The target is the flagellar FliJ protein of a Rhodospirillaceae bacterium.

Target sequence: MNIRGFGALARMHRFRMDQHRRKAVEIEAMRAGFQAQDADLDRDLAREKGALQSDNMAMTDFAAYLKRLEERRETLAASIAEASRALDRVNEHMAIEYREAKKFELALEREEKRKKHEADKAEQAMLDEIGLTYRDRTAI

Starting nanobody, numbered sequentially along the chain: QVQLVESGGGLVQPRGSLRLSCAASGFTFSSSFISWYRQAPGKEREMVSTIIISVGSTNYSDSVKGRFTISRDNAKNTVYLHMNSLKPEDTAVYYCNAVDGSLFPWGQGTQVTVSS

All structures and outcomes here are computed predictions, and none was measured in an assay.

The first mutant, Ser57→Thr/Thr58→Ser in CDR2, performed on a par with the parent in silico. Threonine kept the hydroxyl of Ser57, along with its hydrogen bond to the target's Ser79 and its contact with the target's Phe34. Position 58 only grazed the target before and had no stable contact afterward. The starting design remained the parent.

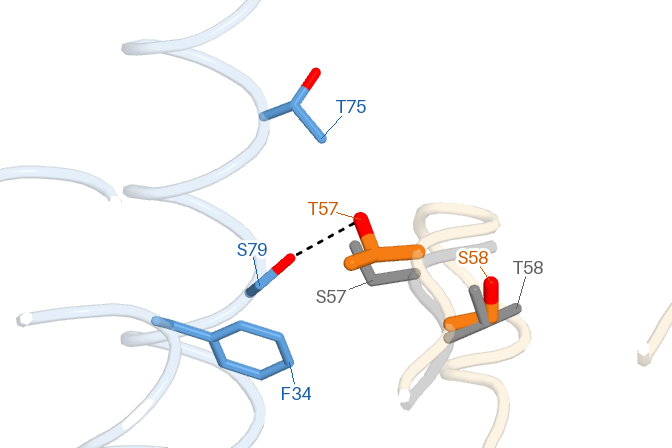
Ser57→Thr/Thr58→Ser with the target's Phe34, Thr75 and Ser79, showing old side chains in gray, new ones in orange and target residues in blue. In every panel, a dashed line is a polar contact in that particular model; the text goes by what most predictions agree on, which may be fewer bonds.

Ser54→Lys, also in CDR2, made no real difference in silico. The serine's hydrogen bond to the target's Glu82 became a salt bridge, but the lysine also sat close to the target's Arg85. Repulsion between these positive charges may have offset the attraction.

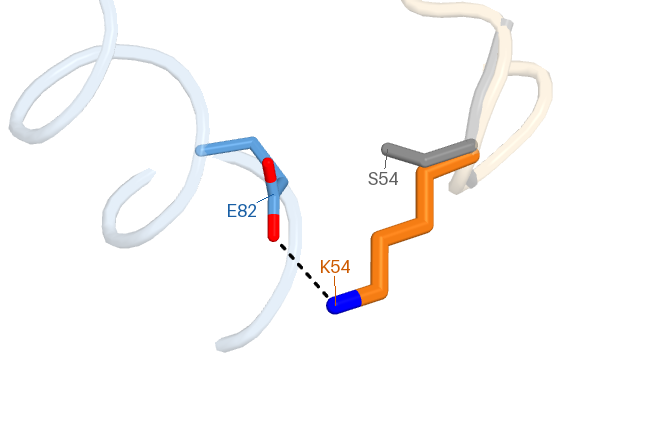
Ser54→Lys with the target's Glu82.

With Leu103→Val in CDR3, the computed outcome was again a tie. Leucine had rested against the target's Arg16, Gln19 and His20, whereas the shorter valine held no lasting contact. Either that patch contributed little, or new backbone hydrogen bonds to the target's Lys23 and Arg89 compensated.

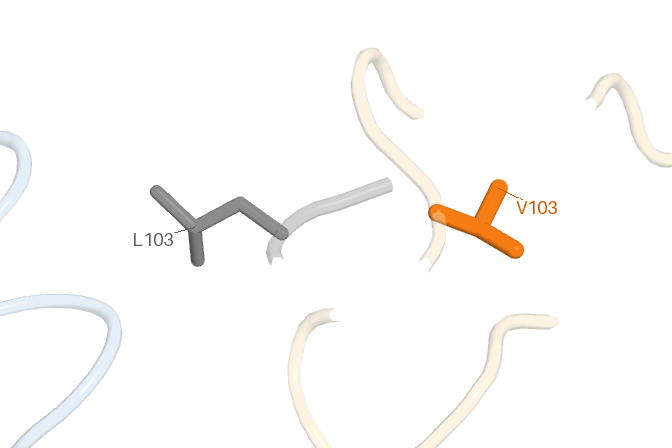
Leu103→Val, with the old binder overlaid on the new pose and no target residue near enough to draw.

Gly101→Asp in CDR3 matched the parent in silico. The glycine's backbone hydrogen bond to the target's His93 disappeared, and the aspartate found no regular partner. The neighboring binder residue Asp100 gained a salt bridge with the target's Arg89, perhaps balancing the loss.

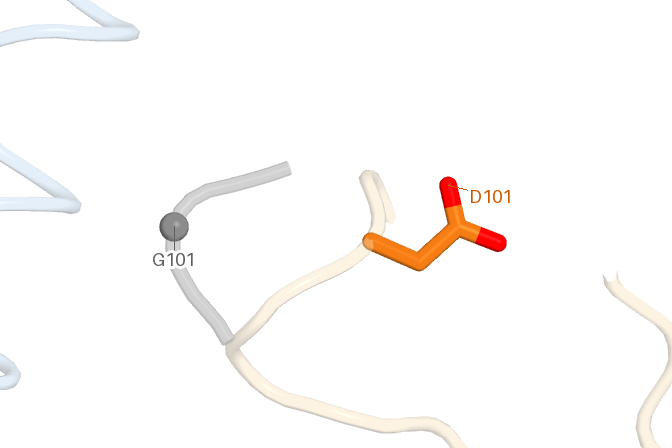
Gly101→Asp, with the old binder superimposed on the new pose and no target residue within drawing range.

Asp100→Glu underperformed the parent in silico. Aspartate had made a backbone hydrogen bond to the target's Arg89, while glutamate, with the same charge and a longer reach, made no stable contact. The binder's Gly101 also lost its bond to the target's His93. Keeping the charge was evidently not enough at this CDR3 position.

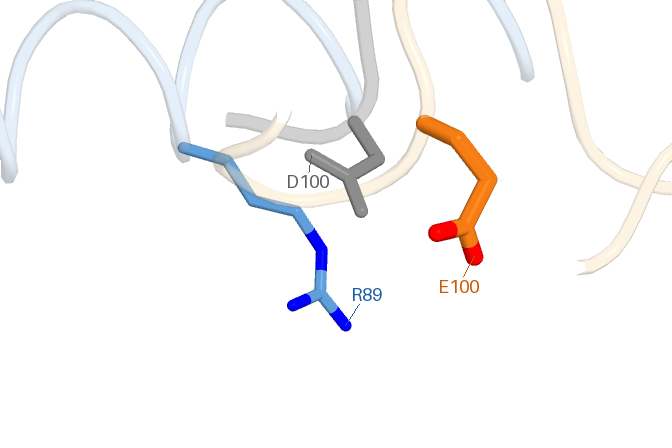
Asp100→Glu with the target's Arg89.

The double mutant Ser54→Arg/Val55→Asn came out level with the parent in silico. Arg54 formed a salt bridge with the target's Glu82. Asn55 exchanged the valine's contacts with the target's Ala78 and Glu82 for a hydrogen bond to the target's Ser79. These polar pairings brought no net benefit, possibly because polar groups must give up water to form them.

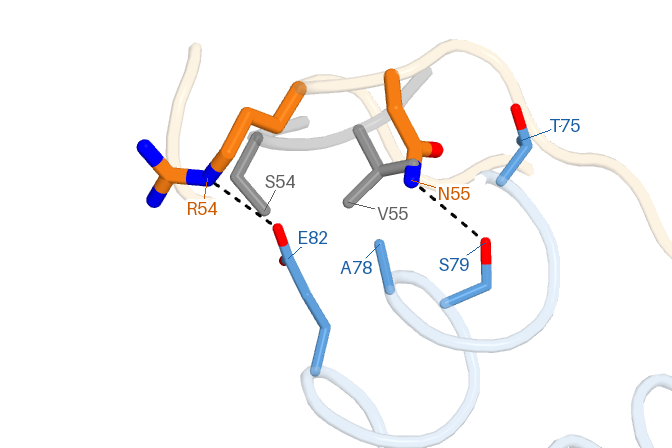
Ser54→Arg/Val55→Asn with the target's Thr75, Ala78, Ser79 and Glu82.

In silico, Ser54→Asp underperformed. The hydrogen bond to the target's Glu82 vanished with nothing in its place, and the binder's Tyr37 lost its bond to the target's Lys23. Since lysine had been tolerated here, a likely explanation is that the new carboxylate was repelled by that of Glu82.

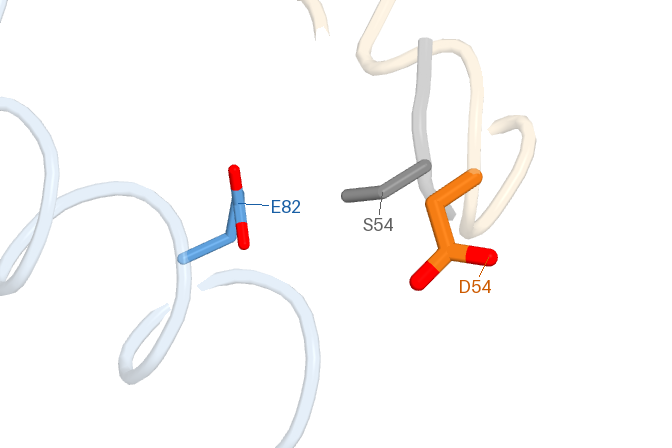
Ser54→Asp with the target's Glu82.

Asp100→Ser also underperformed the parent in silico. As with glutamate, the backbone bonds from the binder's positions 100 and 101 to the target's Arg89 and His93 were both lost. Each had been lost separately in other mutants without penalty, so neither explains the result alone. Aspartate may have helped to shape the loop as a whole.

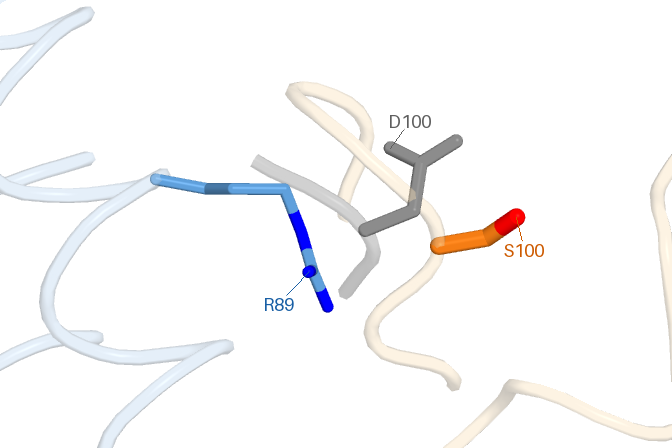
Asp100→Ser with the target's Arg89.

Ser31→Pro in CDR1 outperformed the parent in silico. Serine had only brushed the target's Arg89, and proline made no persistent contact, so the effect was probably indirect. The binder's Phe33 left the target's Glu82 and Ala83 and reached its Ile27. In CDR2, the backbone of Thr58 bonded to the target's Gln37, and Asn59 to the backbone of the target's Met30. Proline restricts backbone motion and may have favored this altered fit. The mutant became the new parent.

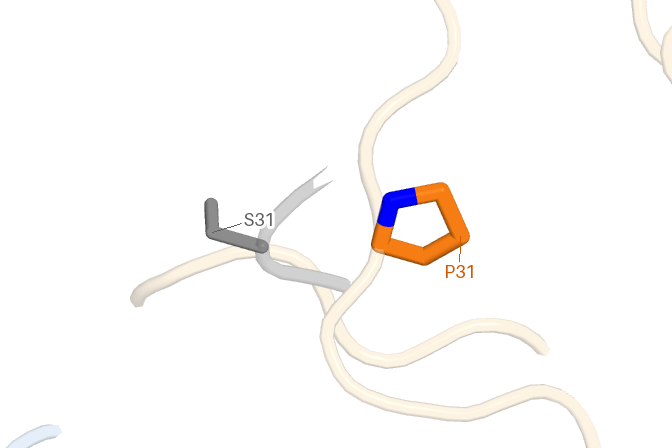
Ser31→Pro, with no target residue close enough to be shown.

Against this parent, Ser57→Ala/Gly101→Val underperformed in silico. Ala57 stayed against the target's Phe34 but had no hydroxyl for the bond to the target's Ser79. Val101 leaned on the target's Arg89, which glycine had scarcely reached. This mutant alone could not show which substitution was responsible, and the pair was dropped.

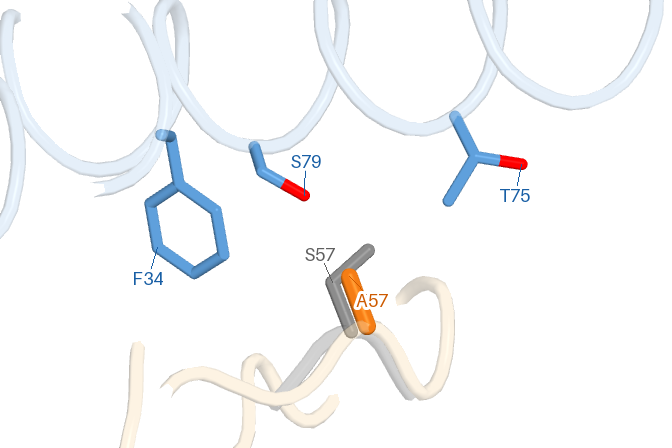
Ser57→Ala with the target's Phe34, Thr75 and Ser79.

Ser102→Thr in CDR3 left the computed standing essentially unchanged. Both side chains lay against the target's His93, and the extra methyl group found no additional partner.

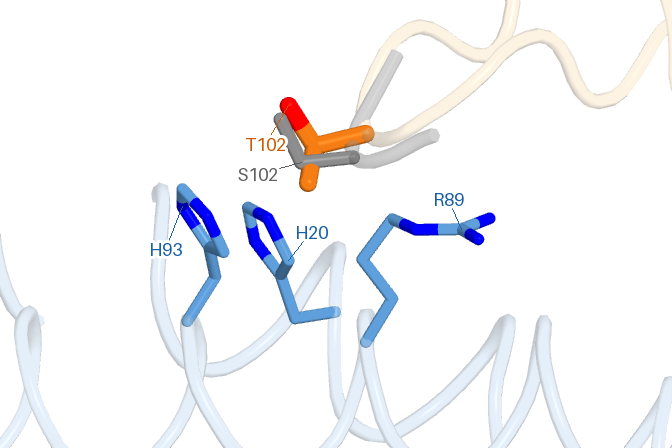
Ser102→Thr with the target's His20, Arg89 and His93.

Ser57→Ala on its own outperformed the parent in silico. Contact with the target's Phe34 survived, while the hydrogen bond to its Ser79 was lost, as was the bond from the binder's Ser54 to the target's Glu82. A small nonpolar side chain may suit the aromatic ring better than a hydroxyl that has to shed water. The result also pointed to Gly101→Val as the liability in the earlier pair, perhaps because a branched residue constrained CDR3. Ala57 joined Pro31 in the parent.

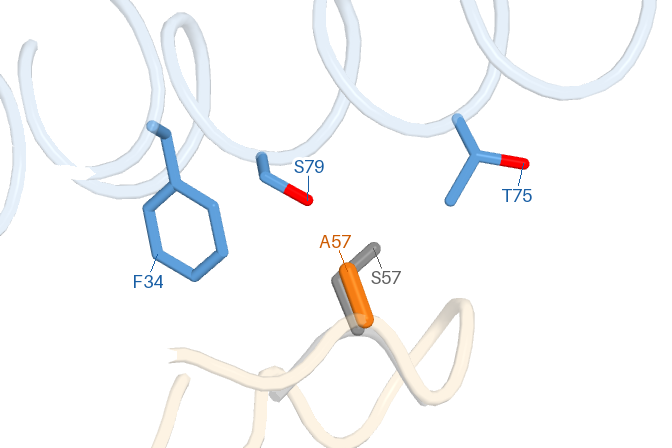
Ser57→Ala with the target's Phe34, Thr75 and Ser79.

Ser54→Arg/Val99→Ile underperformed the updated parent in silico. Arg54 made a salt bridge with the target's Glu82, which serine now hardly reached, but also approached the target's Arg85. In CDR3, Ile99 pressed against the target's Lys23 and Ile27, where valine had made only glancing contact with Lys23 and Ala86. Meanwhile, the binder's Phe33 lost the target's Ile27 and Ala86. The bulkier isoleucine may have displaced it, although neither substitution was tested alone.

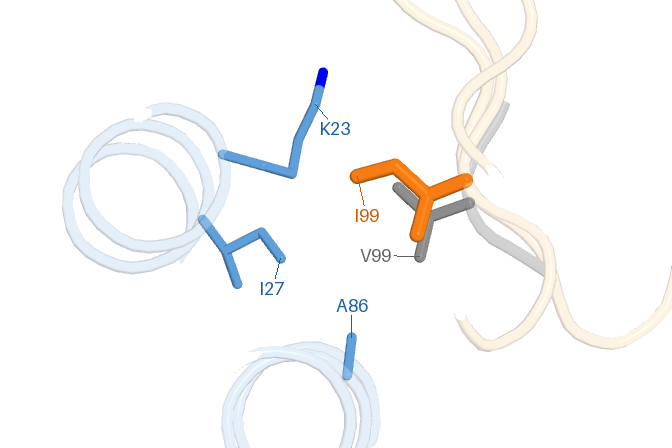
Val99→Ile with the target's Lys23, Ile27 and Ala86.

Val55→Ile in CDR2 underperformed in silico as well. In this parent, valine sat against the target's Thr75, whereas isoleucine met the target's Ala78 instead. The larger side chain may have fitted the helix surface less well, but the contacts offered no clear explanation.

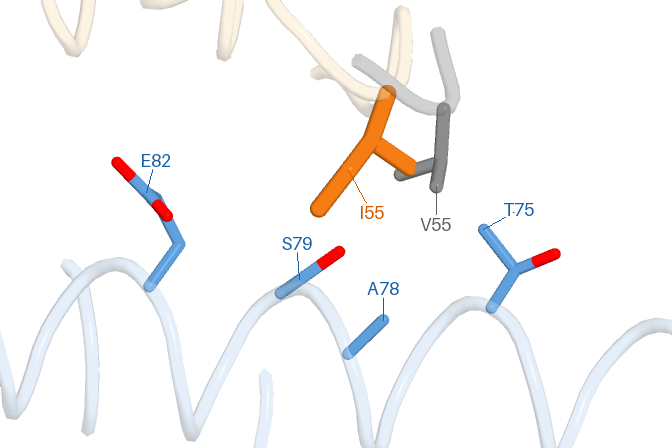
Val55→Ile with the target's Thr75, Ala78, Ser79 and Glu82.

Ser32→Arg/Phe104→Asn outperformed the parent in silico. In CDR1, serine had only skimmed the target's Glu82. Arginine formed a salt bridge with it and lay along the target's Arg85 and Ala86, despite sharing a charge with Arg85. In CDR3, phenylalanine had covered the target's Gln19, His20, Lys23 and Val90, of which asparagine retained only Lys23. The binder's Asn59 also switched its hydrogen bond from the target's Met30 backbone to its Gln37. The salt bridge could have helped, as could a smaller polar residue beside a largely polar patch, but their contributions could not be separated. Both substitutions were kept.

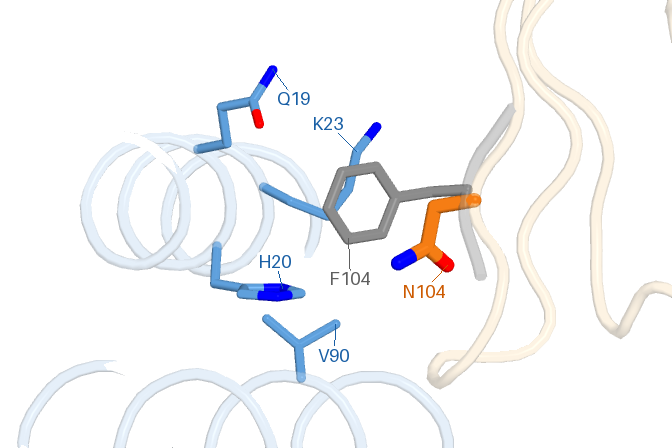
Phe104→Asn with the target's Gln19, His20, Lys23 and Val90.

The best design overall carried Ser31→Pro/Ser32→Arg/Ser57→Ala/Phe104→Asn. It outperformed the starting nanobody in silico by a wide margin, and its interface was predicted with confidence.

Final sequence: QVQLVESGGGLVQPRGSLRLSCAASGFTFSPRFISWYRQAPGKEREMVSTIIISVGATNYSDSVKGRFTISRDNAKNTVYLHMNSLKPEDTAVYYCNAVDGSLNPWGQGTQVTVSS

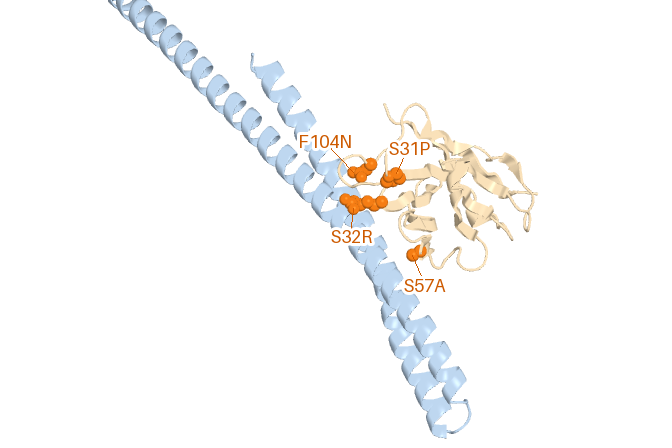
The whole final complex, with the target in pale blue, the binder in pale orange and side chains that differ from the start as orange spheres.

For this target, the predictions favored a binder with nonpolar side chains over the middle of the helical site. The binder's Phe33 covered the target's Ile27, Met30 and Ala86, with Thr50 also on Met30. Its Ile52 met the target's Phe34, Ser79 and Glu82, and its Val55 met the target's Thr75. Polar partners surrounded this center: the binder's Arg32 and framework Arg45 formed salt bridges with the target's Glu82 and Glu26, respectively, and framework Tyr37 also lay against Glu26. Hydrogen bonds linked the binder's Thr58 backbone and Asn59 to the target's Gln37, its Asn97 to the target's Lys23, and its Ser102 to the target's His93. Many of these binder residues were never varied, so their importance rests on the modelled structure alone.

Among the binder positions tested, the predictions favored proline at 31, a small nonpolar residue at 57, and arginine at 32 together with asparagine at 104. They disfavored an acidic residue at 54, isoleucine at 55, glutamate or serine in place of Asp100, the Arg54/Ile99 pair and, in the Ala57 background, valine at 101. An added salt bridge from position 54 never came with a predicted gain, and giving up a hydrogen bond at 57 did, so the predictions appeared to favor a good fit over simply making more contacts.